The target was a HEAT repeat-containing protein from Halomonas: MSLQALLNTSVSDAQISLEGMLREHPARAARTAIDLLEVLRKREGASVRRKMAATILRKAAKALEVEA

The starting design was an 86-residue minibinder: SKRKRRAIRILKRAKKIIRSLMRWLRRQAKKASKKRARQYALAAMFLVMFYKIIRKRLKQLGDDEDDEEEMEELIEMAEEIMAAAN

In silico complex, binder last:
Amino acid sequence: MSLQALLNTSVSDAQISLEGMLREHPARAARTAIDLLEVLRKREGASVRRKMAATILRKAAKALEVEA
Amino acid sequence: SKRKRRAIRILKRAKKIIRSLMRWLRRQAKKASKKRARQYALAAMFLVMFYKIIRKRLKQLGDDEDDEEEMEELIEMAEEIMAAAN
């Protein structure tokens, strides 16, 4: 499910889709969340602090792929 | 291992960042139009789910830090944001 598709569904349907993505494809779901946050950050003229936050979350998404 | 220890550090920092982002989203949602509030609600739902996955992964990697209070606070903020979108 793409970010655009999630933005065009109801909040309830979006929640169901997100839960499914997180269960089956957690790193991909995390990437979608990071992309959404970047869109909101740019639109609100967010500070450098939020830009650094997106960088840390991208690293976290990669770290989730590390095998236990 | 060195790779596991680095992943743990990154994931623990990410939990703190997610809480900070949620507080920011709550502030934005309070002053937003209905259309904008829906977007913040989607972001809040992602952050809660991202946090839950990070918690689970940290336990798998051997980090058993108690963060129940932080998790409850995160969920409360997300519920406030989602209520504002309805």

The site was largely helical. Target leucines and alanines, including Leu18, Leu22, Ala33, Leu36, Leu37, Leu57 and Leu64, formed a hydrophobic surface, with charged residues such as Arg43, Glu44 and Arg50 alongside. The binder met it with its first two helices. Every structure and binding outcome here was predicted by computer, and none was measured.

## Design 1: positions 43 and 61

We began with Ala43→Arg/Leu61→Phe in the binder's second helix, where Ala43 touched target Leu36 and Leu61 touched target Ala68. Predicted affinity stood level with that of the starting design. Arg43 hydrogen-bonded to the backbone of target Leu36 and reached Leu40, and Phe61 added target Val66. Contacts lost elsewhere may have offset these.

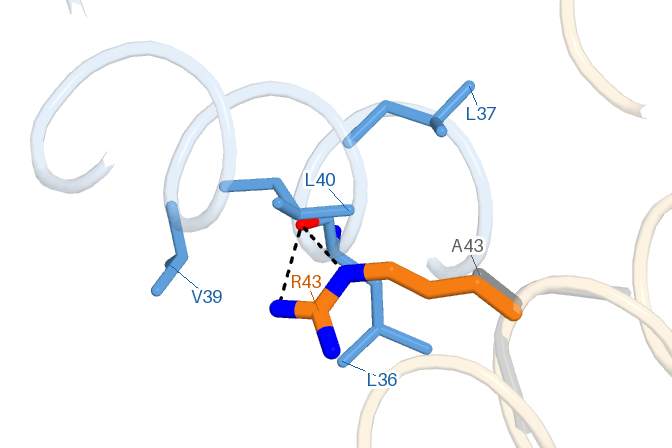
Ala43→Arg near target Leu36 and Leu40, with the old side chain gray, the new one orange and target residues blue. Each close-up shows one of several predicted models, with close polar atoms joined by dashes; the text counts only contacts that most of the models share.

## Design 2: positions 46 and 49

Next came Phe46→Leu/Met49→Asp. Phe46 sat among target Leu6, Leu18, Thr32, Ala33 and Leu36, while Met49 lay against Leu18 and Leu22. Predicted affinity for the target was reduced. The complex could not be modelled reliably. Shrinking a central aromatic and putting a charge beside leucines were both plausible causes.

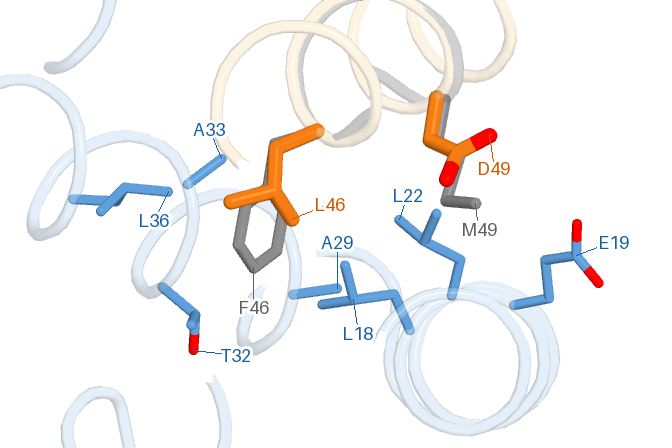
Phe46→Leu/Met49→Asp with target Leu18, Leu22, Ala33 and Leu36.

## Design 3: positions 38 and 50

In Arg38→Ile/Phe50→Ile, the original arginine hydrogen-bonded to the target backbone at Leu6, Leu7 and Thr9, and the phenylalanine contacted target Ala30, Ile34, Leu57 and Leu64. The short version: likely worse binding. Again no trustworthy arrangement emerged. An isoleucine side chain can neither make those hydrogen bonds nor fill a ring's space, so either mutation could have been responsible.

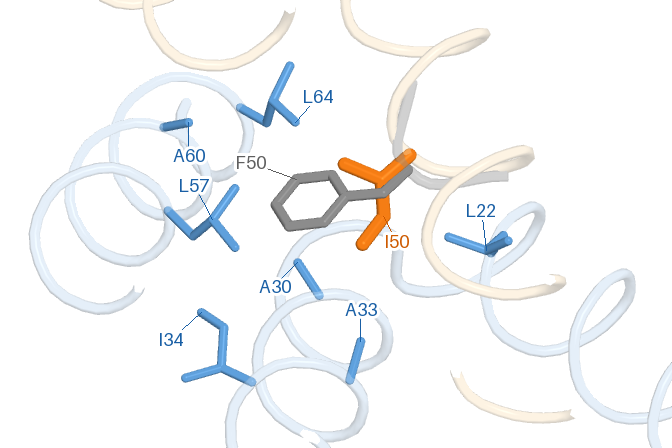
Phe50→Ile with target Ala30, Ile34, Leu57 and Leu64.

## Design 4: positions 3 and 10

Arg3→Met/Ile10→Val changed the first helix, where Arg3 grazed target Val66 and Ile10 rested on target Lys59 and Ala60. Binding was computed to be unaltered. Met3 settled against Val66, and Val10 kept both partners, suggesting that isoleucine's extra carbon mattered little.

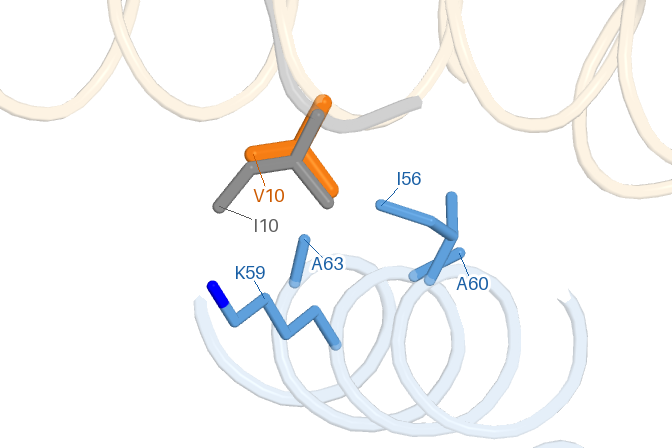
Ile10→Val beside target Lys59 and Ala60.

## Design 5: positions 7 and 21

Ala7→Leu/Leu21→Phe enlarged an alanine that skimmed target Ala63 and Val66, and a leucine that touched target Ala53. We looked at predicted binding and found parity with the starting design. Leu7 met target Ala63 and Glu67, and Phe21 spread across target Leu37, Arg50, Ala53 and Leu57. Other contacts slipped away, perhaps cancelling the added packing.

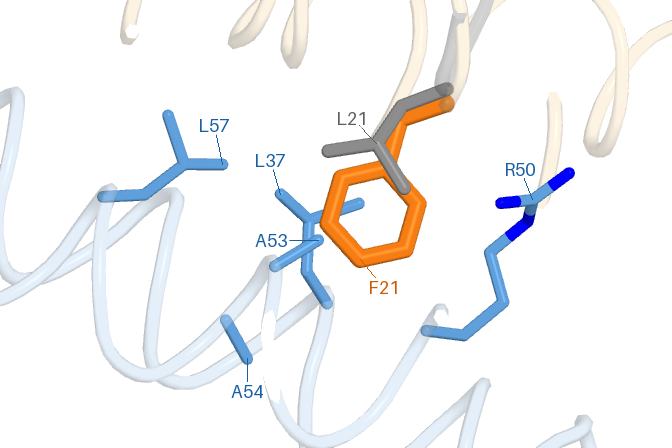
Leu21→Phe among target Leu37, Arg50, Ala53 and Leu57.

## Design 6: position 21

Leu21→Glu put a charge in place of that same leucine against target Ala53. Predicted affinity stood above that of the starting design, and this became the working design. Glu21 formed a salt bridge with target Arg50, while binder Trp24 and Leu25 picked up target Arg41 and Leu37, respectively. Pairing with the arginine apparently offered something that neither leucine nor phenylalanine could.

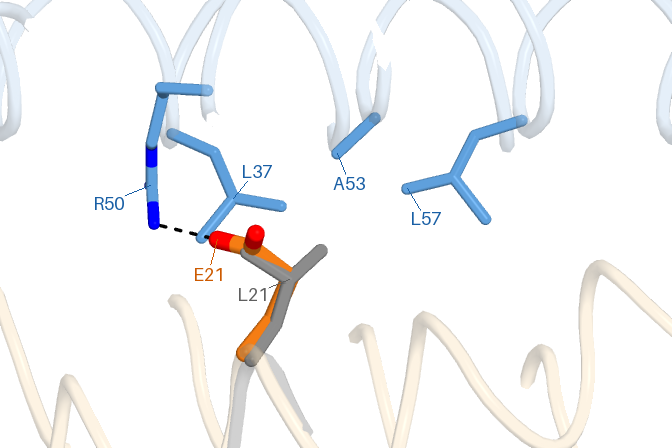
Leu21→Glu with target Leu37, Arg50 and Ala53.

## Design 7: position 57

Arg57→Ile replaced a side chain that lay against target Leu64 and Glu67 and hydrogen-bonded to their backbones. Predicted affinity was unchanged. Ile57 gave up those bonds but touched target Leu64 and Ala68, and binder Arg3 gained a salt bridge to target Glu67, which may have compensated.

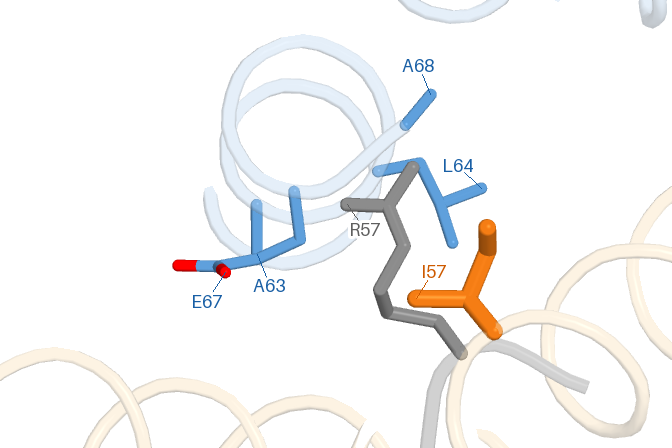
Arg57→Ile near target Leu64, Glu67 and Ala68.

## Design 8: positions 17 and 53

In Ile17→Met/Ile53→Val, the first isoleucine contacted target Ala53, Ile56 and Leu57, and the second target Leu22 and Leu64. In short, binding likely did not change. Met17 let go of Leu57, and Val53 kept both partners. These conservative swaps seemed to preserve enough hydrophobic contact.

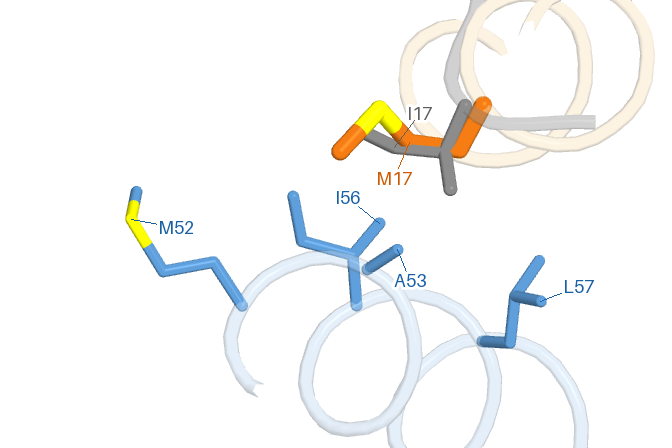
Ile17→Met with target Ala53, Ile56 and Leu57.

## Design 9: positions 3 and 43

With Arg3→Lys/Ala43→Met, the outgoing arginine brushed target Glu67 and the alanine touched target Leu36. The computation gave unaltered binding. Lys3 stayed peripheral, while Met43 reached target Ala33, Leu36, Leu37 and Leu40. As with arginine earlier, there was room at position 43, but filling it came with losses elsewhere, including binder Phe50's contact with target Leu64.

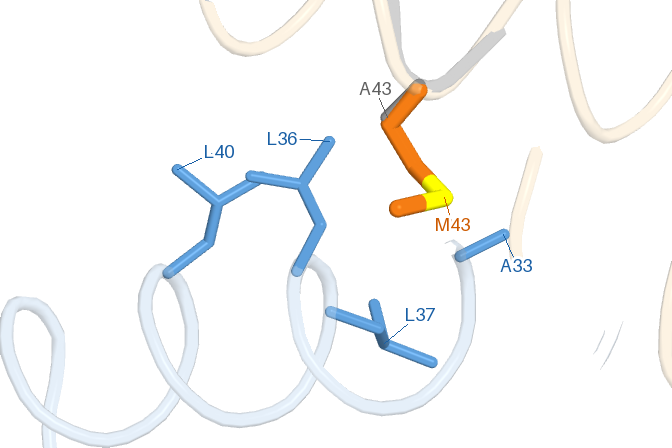
Ala43→Met among target Ala33, Leu36, Leu37 and Leu40.

## Design 10: position 7

Ala7→Gln lengthened a residue in faint contact with target Ala63. The result for predicted binding was parity with the working design. Gln7 only grazed target Ala63 and Val66, so it probably added little to the interface.

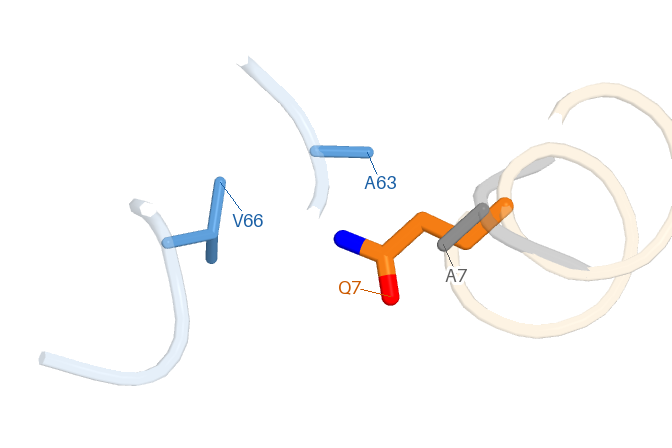
Ala7→Gln near target Ala63 and Val66.

## Design 11: positions 36 and 45

Then came Arg36→Lys/Met45→Ile. Arg36 formed a salt bridge with target Glu44 but sat close to the like charge of target Arg43, and Met45 touched target Val11 and Gln15. Predicted affinity stood level with that of the working design. Lys36 kept the bridge without that close approach, while Ile45 lost Val11. A small benefit and a small cost may have balanced.

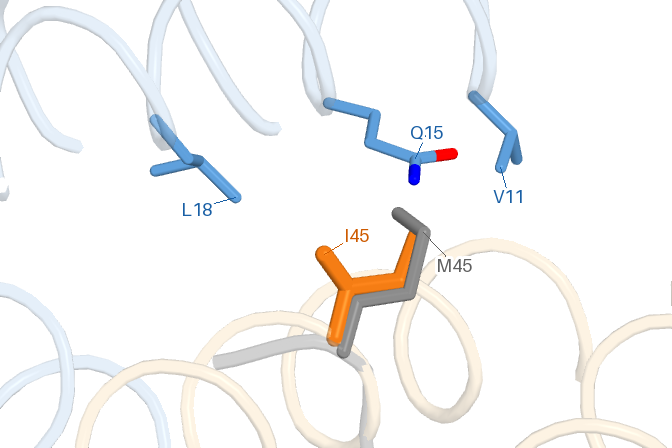
Met45→Ile with target Val11, Gln15 and Leu18.

## Design 12: positions 10 and 47

Ile10→Thr/Leu47→Met altered the binder's contacts with target Lys59 and Ala60 at the first position and target Leu37 at the second. Affinity, as modelled, was unchanged. Both new residues kept those partners. Threonine is branched like isoleucine and valine, and that shape was apparently sufficient at position 10.

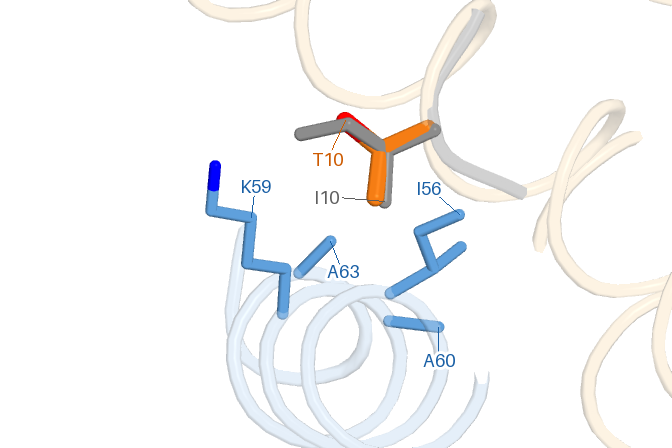
Ile10→Thr beside target Lys59 and Ala60.

## Design 13: positions 49 and 57

Before Met49→Tyr/Arg57→Lys, the methionine lay across target Gln15, Leu18, Glu19 and Leu22, and the arginine bonded to the target backbone at Leu64 and Glu67. The short version: likely better binding, so both mutations joined the working design. Tyr49 hydrogen-bonded to Gln15 and Glu19 while still touching Leu22, and Lys57 bonded to the backbone of target Leu64 and Val66. A ring with a hydroxyl plausibly suited that partly polar patch, though the two mutations' contributions could not be separated.

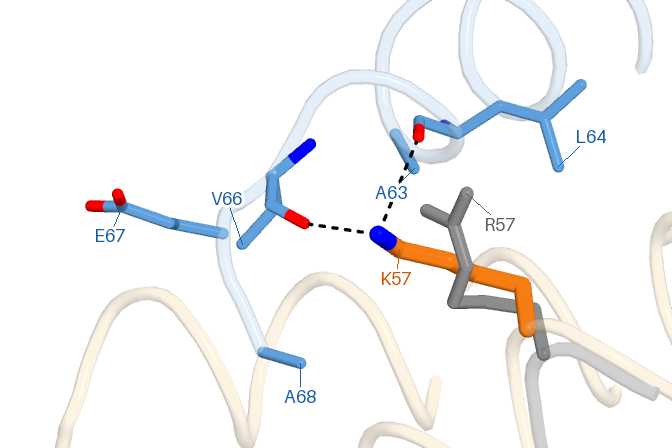
Arg57→Lys with target Leu64, Val66 and Glu67.

## Design 14: position 60

Gln60→Glu added a charge to a residue that just brushed target Ala68. Binding was computed to be unaltered. Glu60 remained equally marginal, with no salt bridge to the target, which probably explained the indifference.

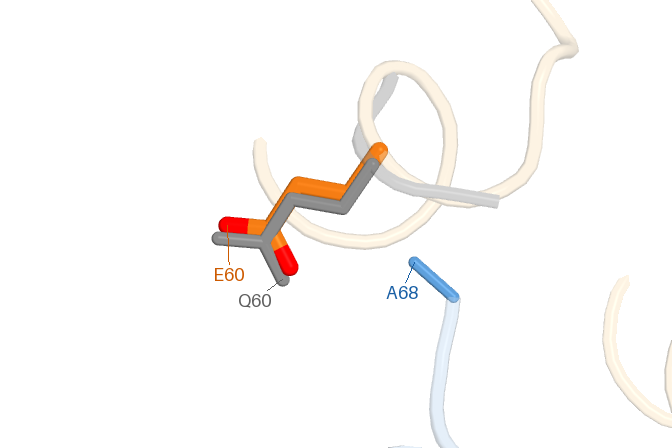
Gln60→Glu near target Ala68.

## Design 15: position 60 again

Gln60→Met made the same glutamine, at the fringe of target Ala68, hydrophobic. Predicted binding came out on a par with the working design. Met60 did settle against Ala68, but covering the target's terminal alanine seemed to be worth little.

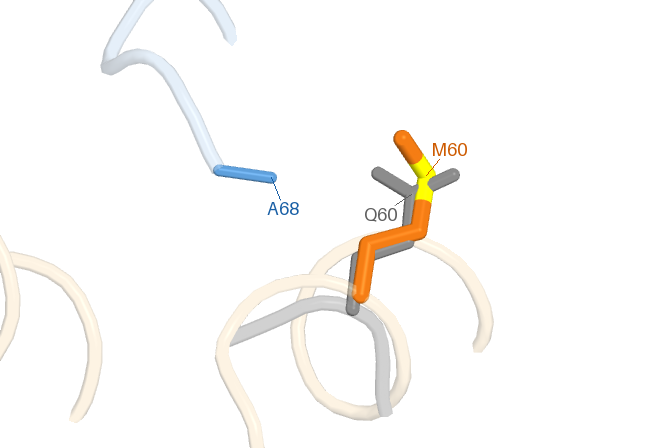
Gln60→Met near target Ala68.

## Design 16: positions 53 and 78

In Ile53→Ala/Ala78→Phe, the isoleucine contacted target Leu22, Pro26 and Leu64, while the alanine, in the binder's third helix, had no lasting target contact. Predicted affinity stood far above that of the working design, and both mutations were kept. Ala53 retained only Leu64, and Phe78 made no steady contact either. Elsewhere, binder Gln39 gained a hydrogen bond to the backbone of target Leu7. The contacts did not explain so large a gain, though either mutation might have changed how the helices sat.

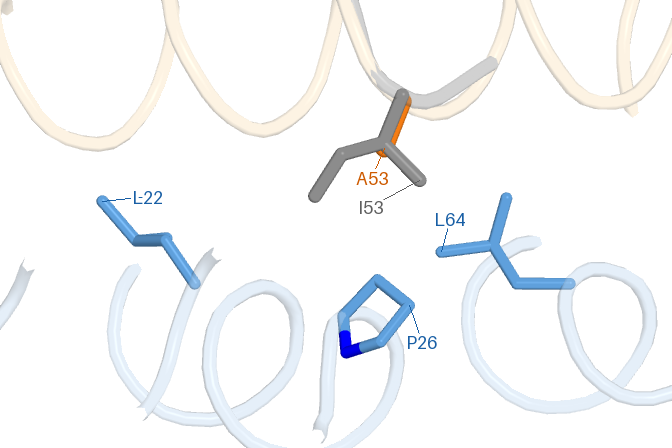
Ile53→Ala with target Leu22, Pro26 and Leu64.

## Design 17: position 42

Leu42→Ile reshaped a side chain touching target Leu6 and Val11. Predicted affinity improved, and the mutation entered the working design. Ile42 contacted target Val11 and Ala14, while binder Met45 and Tyr49 gained target Leu18, and binder Phe46 gained target Met21. Moving the side chain's branch point may have let the second helix fit more snugly.

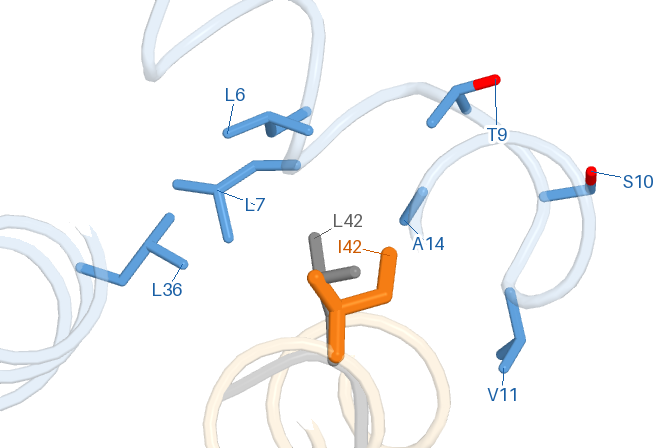
Leu42→Ile with target Leu6, Val11 and Ala14.

## Design 18: position 39

Gln39→Tyr replaced a residue that touched target Leu7 and hydrogen-bonded to both its backbone and target Arg43. In short, binding was likely far worse. Tyr39 still touched Leu7 but made neither bond, and binder Ile42 lost target Val11. Glutamine's amide can donate and accept hydrogen bonds at once, and the bulkier tyrosine apparently could not match its geometry.

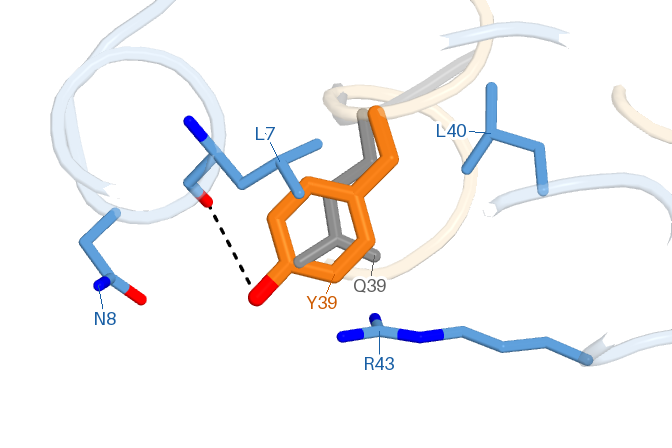
Gln39→Tyr between target Leu7 and Arg43.

## Design 19: positions 21 and 49

Glu21→Leu/Tyr49→Met restored two starting residues. By now Glu21 touched target Leu37 and formed salt bridges with target Arg41 and Arg50, while Tyr49 rested on target Leu18 and Leu22 without its earlier hydrogen bonds. The computation gave far weaker binding. Leu21 merely touched Arg50, and Met49 traded Leu22 for target Glu19. Losing the salt bridges probably hurt, given design 6, but the loss of tyrosine may have contributed too.

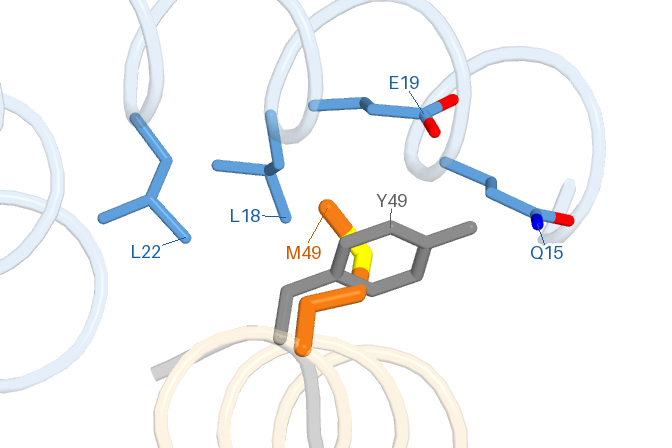
Tyr49→Met with target Leu18, Glu19 and Leu22.

## What the target asked of a binder

The best overall was design 17, carrying Leu21→Glu/Leu42→Ile/Met49→Tyr/Ile53→Ala/Arg57→Lys/Ala78→Phe, with a confidently modelled interface and far better predicted binding than the start.

Its sequence was: SKRKRRAIRILKRAKKIIRSEMRWLRRQAKKASKKRARQYAIAAMFLVYFYKAIRKKLKQLGDDEDDEEEMEELIEMFEEIMAAAN

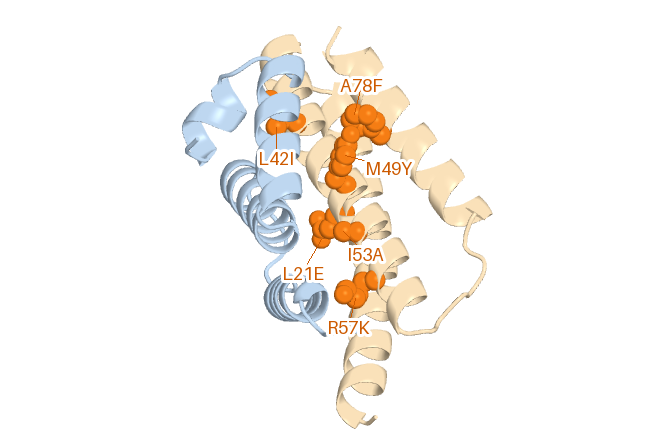
The whole final complex, with the target pale blue, the binder pale orange and side chains that differ from the start as orange spheres.

The predictions favored a hydrophobic center with well-matched polar residues around it. On the binder, Phe46 and Phe50 covered the target's leucine- and alanine-rich surface, supported by Ile17 and a branched isoleucine at 42. Around them, the preferred side chains were a glutamate at 21, facing target Arg41 and Arg50, and a glutamine at 39, linking target Leu7 and Arg43. Tyr49 with Lys57, and Ala53 with Phe78, were favored as pairs, with individual credit unresolved.

The predictions argued against tyrosine at 39 and against giving up Glu21 and Tyr49 together. They also disfavored shrinking either central phenylalanine, although those mutations came paired with a charge at 49 or the loss of Arg38. Binder positions 3, 7, 10, 43 and 60 tolerated the substitutions tried without a predicted gain, so simply adding contacts was not enough.